How does a small protein get a grip on a surface built largely from loops, where exposed backbone and charged side chains are already well served by water? That was the problem posed by this site on a DUF882 domain-containing protein. Every structure and outcome here was computed, and no binding was measured.

The target sequence was: MSIGKYFEEYEFACTCERHEGDGYGHNKLDHLIDKRLVDLLDAIRERLGVPLYINSGYRCPEHNEEVGGVSNSQHVEGTAADITYDGIDVDYLAAIAEECGADGIGRYYDQDFVHVDVRGYAARWSDRD

The starting design, an 85-residue minibinder, was: QSKDEAVSLVAKYFMELGGISEKMARKIFERIAKRYIKRHGLNLSVEDIAQLFVEKMESLSEDEVLRFYNENDDYLGFVFKILSQ

Predicted structure:
């Protein structure tokens, strides 16, 4: 089932072993994923011009804890995604995310992805600085 | 001796900030510390990283710690931010 212009619902599902691609059940993904996040990701994908992959979207609270997310992680709220593309330049993708209006931007150079979210206020971090 | 205390203090910080169990806090921190050691090419133990983390935490105000915790989305970013202080 499509969500936004460039994505399918399943791409946002929790990846833990306890869930079969939807985190809580099929219908909960379309209620769990914030429309502002989908709009942000569509804009980033459009500007990037190549396929954008979601490494992590929604995380159930248990999975979030297991992977070391903080208790108030935006992933638990359906307001964040970890994104990448083939041959990623982390700084380039982060710059696109800035231009598209992402609120939180985390640069994960060692893992080759960028975290983006729509938390409502600016936050910037990296695994290097 | 004080290294064992440092790991226990790290776990208590994580329990207080995130409401996670001591077992989970220790597991998460060990994973992050090993990544930090590898990234920086350090000849240090996880316990040495815990001691450094506690020293940095003790140099910060509660407001600063909460700000860093809330600005990050995972414990990795939080720990790396504290260690960079």
């Amino acid at each position: 089932m499509s969500i936004g212009k460039y994505f399918e619902e399943y791409e946002f599902a929790c990846t833990c072993e306890r869930h079969e691609g939807d985190g809580y059940g099929h219908n909960k993904l379309d209620h769990l994923i914030d429309k502002r996040l989908v709009d942000l990701l569509d804009a980033i994908r459009e500007r990037l011009g190549v396929p954008l992959y979601i490494n992590s979207g929604y995380r159930c609270p248990e999975h979030n804890e297991e992977v070391g997310g903080v208790s108030n992680s935006q992933h638990v709220e359906g307001t964040a995604a970890d994104i990448t593309y083939d041959g990623i330049d982390v700084d380039y993708l982060a710059a696109i995310a800035e231009e598209c209006g992402a609120d939180g931007i985390g640069r994960y150079y060692d893992q080759d992805f960028v975290h983006v979210d729509v938390r409502g206020y600016a936050a910037r971090w990296s695994d290097r600085d | 001796q004080s290294k064992d205390e440092a790991v226990s203090l790290v776990a208590k910080y994580f329990m207080e900030l995130g409401g996670i169990s001591e077992k989970m806090a220790r597991k998460i921190f060990e994973r992050i510390a090993k990544r930090y050691i590898k990234r920086h090419g350090l000849n240090l133990s996880v316990e040495d990283i815990a001691q450094l983390f506690v020293e940095k935490m003790e140099s910060l105000s509660e407001d600063e710690v909460l700000r860093f915790y809330n600005e990050n989305d995972d414990y990795l970013g939080f720990v790396f931010k504290i260690l960079s202080q």

Each step was compared with the best design so far, which we will call the reference.

We begin with D74->S, in a binder loop, where the aspartate hydrogen-bonded to the target's Y108 and rested against it. Predicted affinity fell sharply. Serine kept the hydrogen bond but lost the packing, which suggested that the carboxylate's reach or charge mattered.

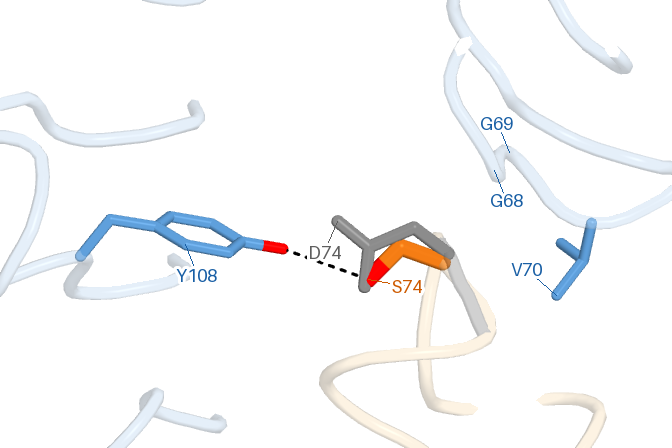
D74->S, with the old side chain in gray, the new in orange, and target residues including Y108 and V70 in blue. Throughout, dashed lines are the polar contacts of just the one model drawn; the text follows the consensus of the predictions, so the two can differ.

Y75->T replaced a tyrosine in helix 5 that lay across the target's G68, G69 and V70, its backbone hydrogen-bonded to that of G68. The modelled interaction got much weaker. The binder could no longer be placed reliably, perhaps because a short, branched side chain cannot cover flat glycine backbone as a ring does.

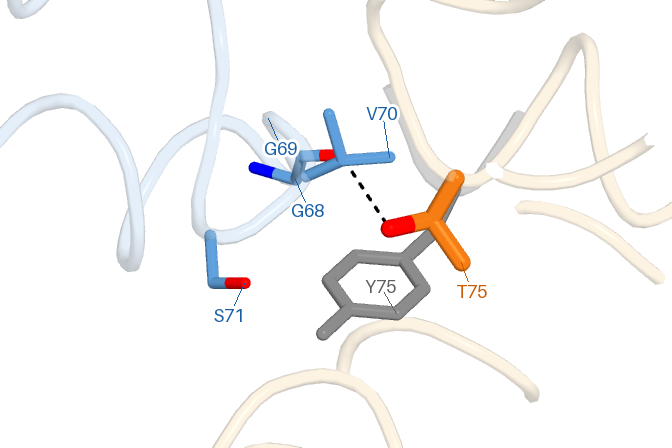
Y75->T beside target G68, G69 and V70.

Y75->Q put a longer polar side chain in place of that same ring over the glycines. This variant underperformed badly in silico. Its docking was also uncertain, so length alone seemed a poor substitute for an aromatic face.

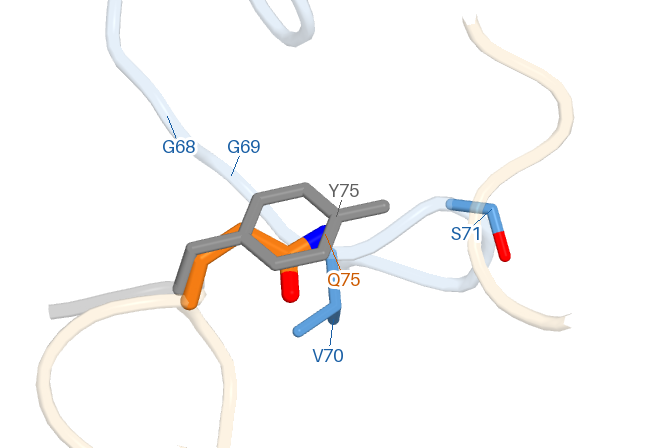
Y75->Q beside target G68, G69 and V70.

In helix 2, M24->A trimmed a methionine that leaned on the target's E65. Predicted affinity held about level, and the reference stayed. Alanine still reached E65, and the binder's G18 gained a backbone hydrogen bond to target S71. The long side chain appeared dispensable.

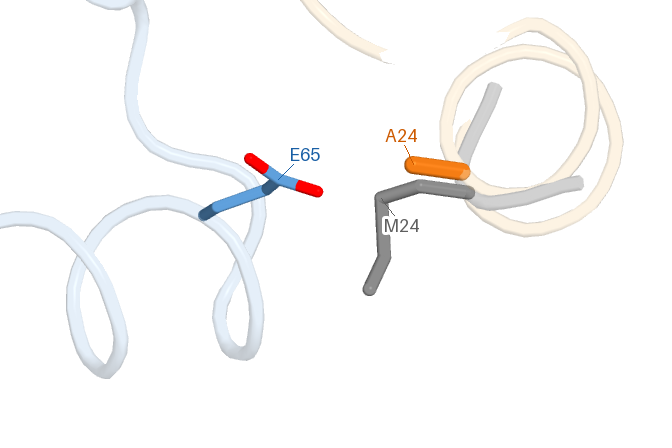
M24->A next to target E65.

N70->Y, in helix 4, replaced an asparagine that hydrogen-bonded to target N72 and, through its backbone, to target R119. The modelled interaction was essentially unchanged, so the replacement was not kept. Tyrosine preserved the backbone bond and packed against N72, apparently an even trade.

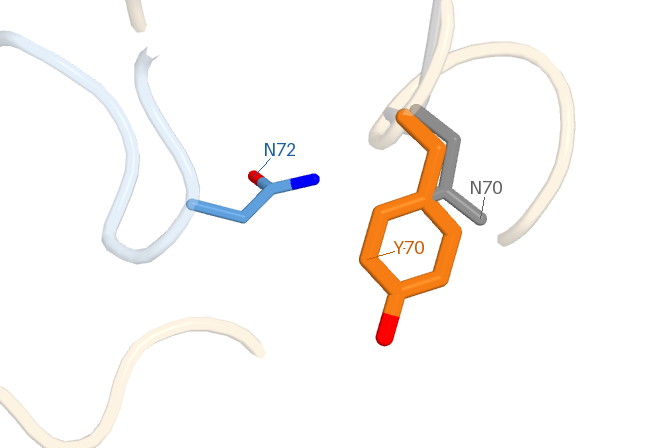
N70->Y next to target N72.

G18->H added a side chain in helix 1, where glycine only grazed the target's S71. Predicted affinity fell steeply. No dependable arrangement of the complex emerged; histidine may have crowded the target loop, or the binder's backbone may have needed glycine's flexibility.

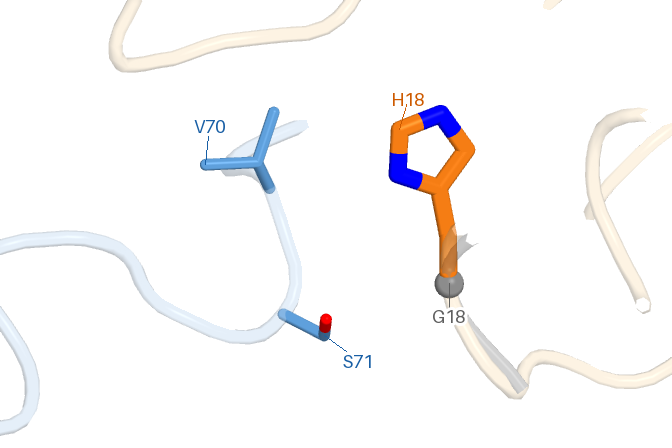
G18->H near target V70 and S71.

The next step paired Y69->L in helix 4 with N72->F in the following loop. The tyrosine had touched target V70 and hydrogen-bonded to the side chain and backbone of target S71, while the asparagine sat against target W125. The pair underperformed by a wide margin in silico, leaving the binding geometry unresolved. Losing the hydroxyl or adding a bulky ring could each have been responsible.

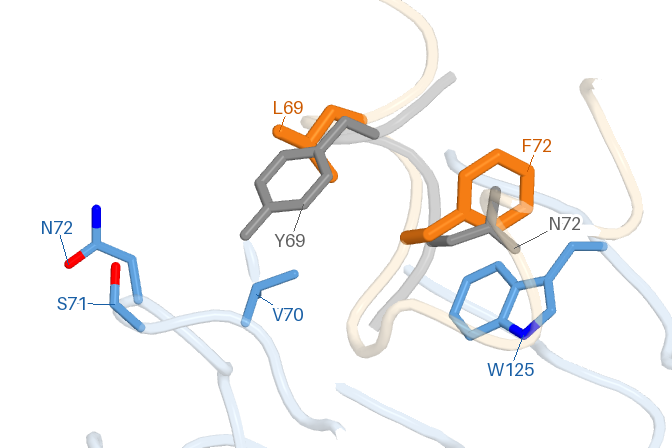
Y69->L and N72->F among target V70, S71, N72 and W125.

R39->E and D73->P also came together. R39, in helix 2, formed a salt bridge with target D110 while lying against the like-charged target R128. The binder's loop residue D73 nestled among the target's S73, H115 and W125, near its acidic D117, and hydrogen-bonded to S73 and the backbones of V70 and Q74. The modelled interaction became far weaker, with no trustworthy placement. Proline lacks both a carboxylate and a backbone NH, and glutamate might have repelled D110, but the effects could not be separated.

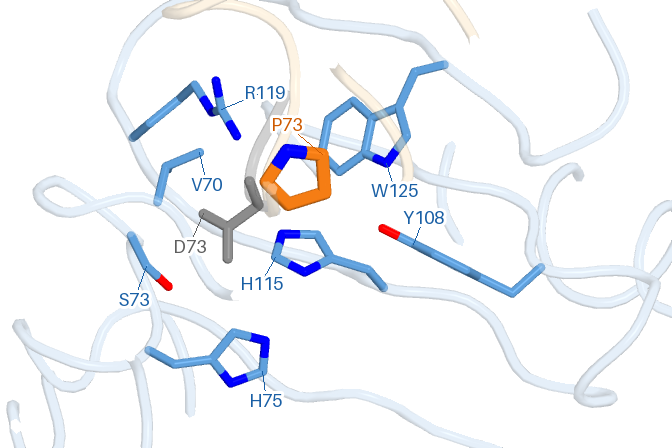
D73->P, with the variant laid onto the earlier design's pose, near target V70, S73, H115 and W125.

D73->E lengthened that same enclosed aspartate by one carbon and kept its charge. Predicted affinity fell. Yet glutamate retained the contacts, adding packing against target Q74 and a salt bridge to target R119. The contacts did not explain the loss, though a longer side chain may have fitted with some strain.

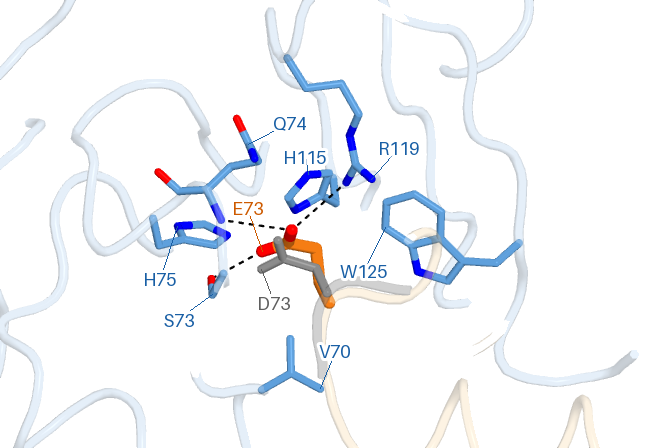
D73->E among target S73, Q74, H115, R119 and W125.

I20->V shortened a binder loop residue resting on the target's E65. In silico it roughly tied with the reference, which remained the starting design. Valine made the same contact, so the extra carbon probably contributed little.

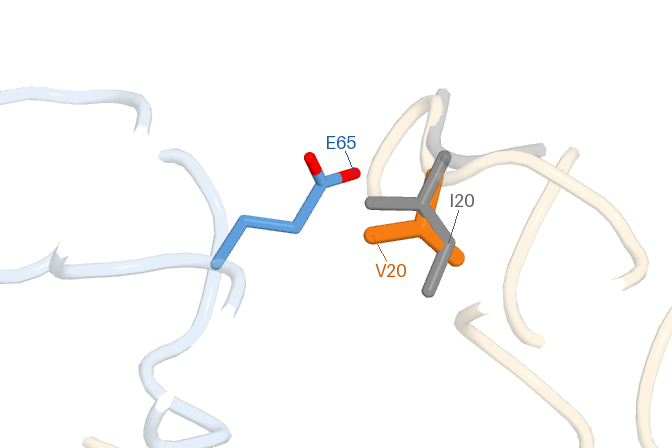
I20->V next to target E65.

R31->E reversed a charge in helix 2, where arginine hydrogen-bonded to the backbone of target E66. Predicted affinity rose, and this design became the reference. Glutamate made no lasting contact with the target, so direct contacts offered no explanation; an effect within the binder was one possibility.

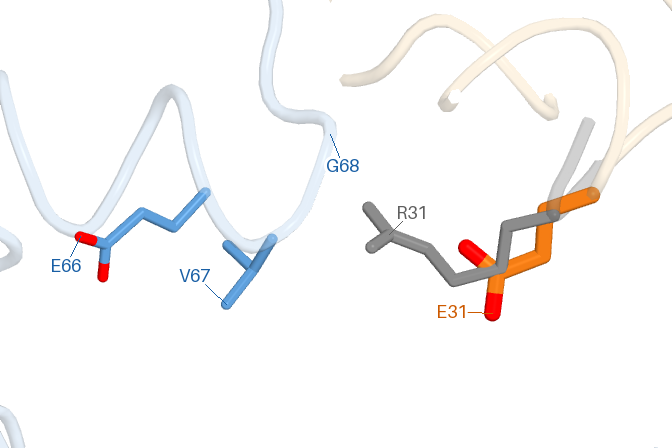
R31->E near target E66, V67 and G68.

N72->S changed the binder's loop asparagine, which lay against target W125 and now also made a backbone hydrogen bond to target R119. The variant outperformed the reference in silico and was carried forward. Serine kept both contacts, although the binder's Y69 lost a hydrogen bond to target S71. With nothing visibly gained, a shorter side chain may simply have sat more comfortably beside the tryptophan.

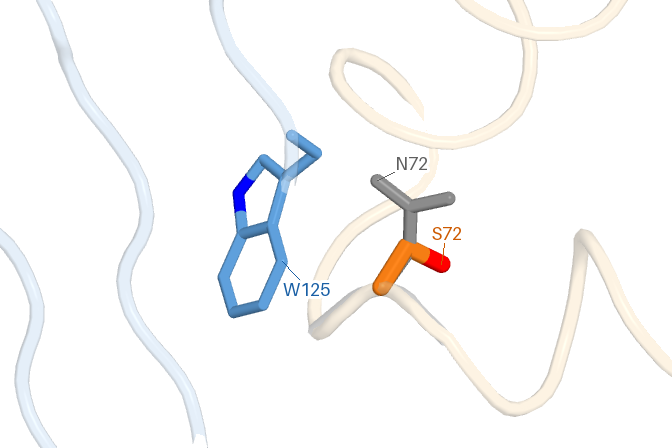
N72->S against target W125.

E31->R was then combined with L76->Q. The glutamate had no steady partner, while the leucine, in helix 5, packed against target D127. The modelled interaction weakened greatly. Arginine again bonded to the backbone of target E66, and glutamine hydrogen-bonded to target Q111. The backbone bond to target R119 shifted from binder S72 to E71, and binder K81 let go of target R124. Lost leucine packing was a plausible cause, but this step alone could not establish it.

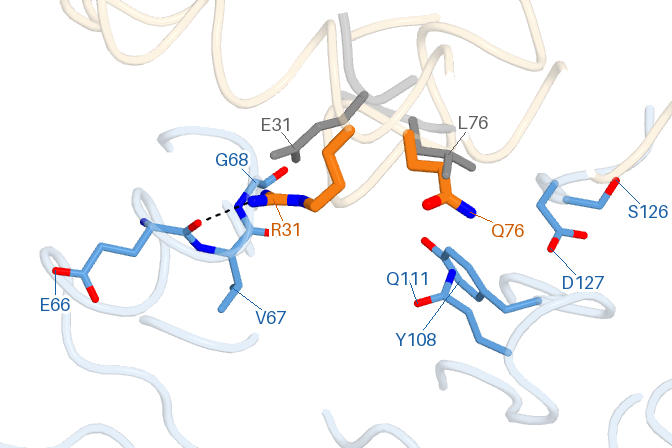
E31->R and L76->Q with target residues including E66, Q111 and D127.

K81->Q replaced that helix 5 lysine, which in the reference hydrogen-bonded to the backbone of target R124. Predicted affinity fell. Glutamine hardly reached R124, binder N70 lost a backbone bond to target Y121, and the bond to target R119 again moved from binder S72 to E71. Although binder Y69 regained its bond to target S71, lysine's long, charged arm seemed useful for holding this edge in place.

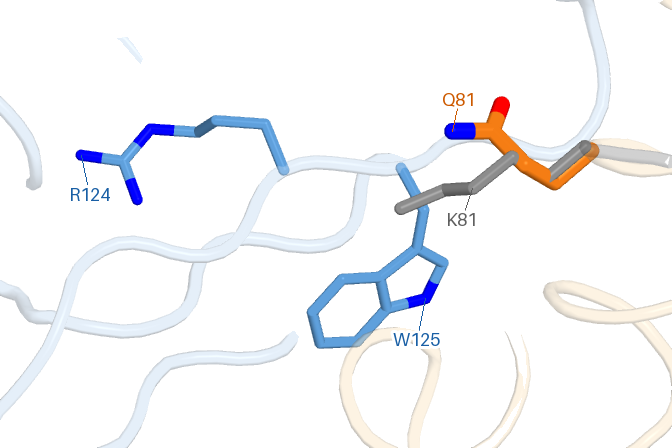
K81->Q near target R124 and W125.

E31->R was next made alone, replacing the glutamate that had no steady target contact. The modelled interaction stayed about as strong, and the reference kept E31. Arginine recovered its bond to the backbone of target E66 without evident benefit. Glutamate's earlier advantage thus seemed to depend on context, and L76->Q became the likely cause of the paired step's large loss.

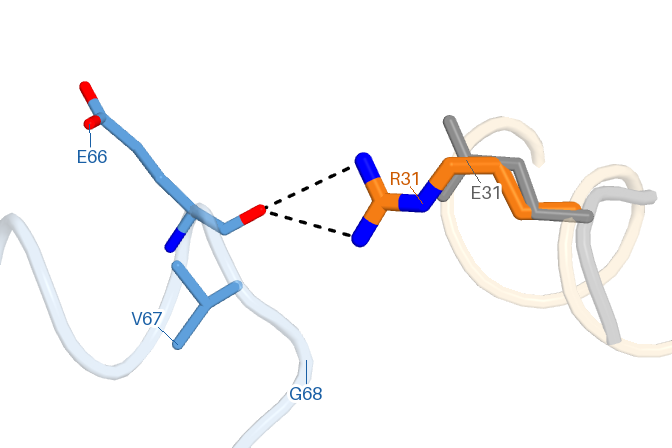
E31->R near target E66, V67 and G68.

Another step joined R39->Y with S72->V. The arginine bridged to target D110 but lay beside target R128; the serine touched target W125 and bonded through its backbone to target R119. Predicted affinity rose, and both replacements entered the reference. Tyrosine packed against R128, valine kept serine's contacts, binder R35 took over the salt bridge to D110, and binder Y69 recovered its bond to target S71. Relief of charge repulsion, a more hydrophobic partner for W125, or both could have accounted for the gain.

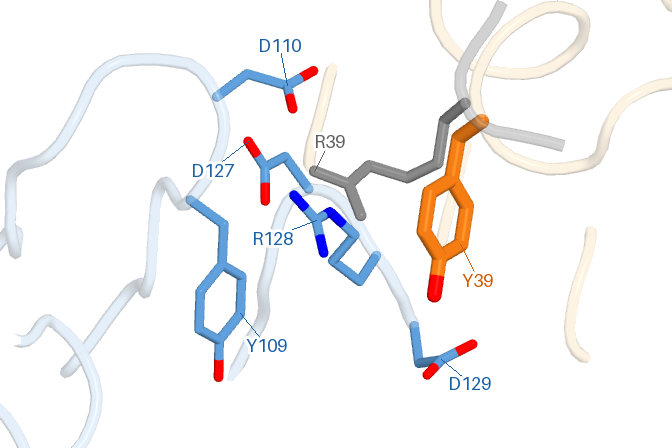
R39->Y with target residues including D110, D127 and R128.

Y75->I exchanged the ring lying over target G68, G69 and V70 for a branched hydrocarbon. It underperformed in silico and was set aside. The backbone bond to G68 survived, and binder L17 gained one to target S71, but the packing at position 75 vanished, as did binder I28's contact with G68. As with threonine and glutamine, the missing feature was probably a broad, flat face.

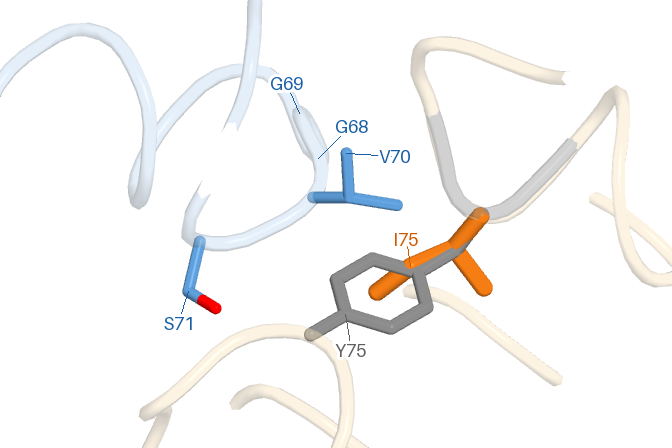
Y75->I beside target G68, G69 and V70.

The best design overall carried R31->E, R39->Y and N72->V, and it far outperformed the start in silico, with a confidently predicted interface. Its sequence was: QSKDEAVSLVAKYFMELGGISEKMARKIFEEIAKRYIKYHGLNLSVEDIAQLFVEKMESLSEDEVLRFYNEVDDYLGFVFKILSQ

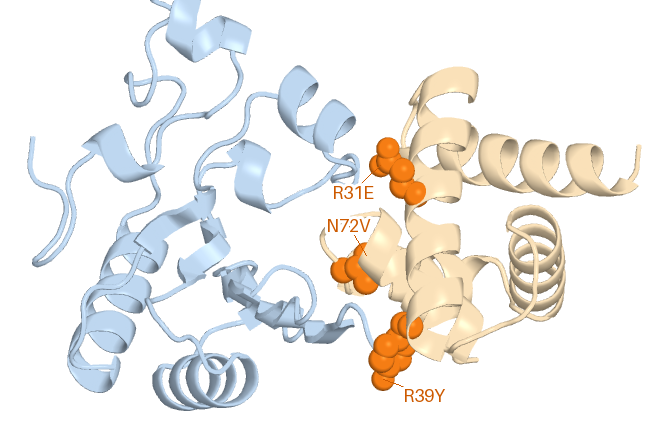
The whole final complex, with the target in pale blue, the binder in pale orange, and side chains that differ from the start as orange spheres.

So what did this target want? The predictions favored an interface centred on binder positions 69 to 76: aspartate at 73 among target S73, H115 and W125, aspartate at 74 against target Y108, tyrosine at 75 over the target's glycines, and probably leucine at 76 against target D127. Binder Y69 stayed against target V70 and S71, though it was never tested alone. A compact residue suited position 72, whether serine or, alongside tyrosine at 39 facing target R128, valine. Toward the edges, the predictions favored glycine at 18 and lysine at 81, tolerated smaller side chains at 20 and 24, and preferred glutamate at 31 in only one background. They argued against adding bulk at 18, lengthening the acid at 73, shrinking the one at 74, or giving up the ring at 75.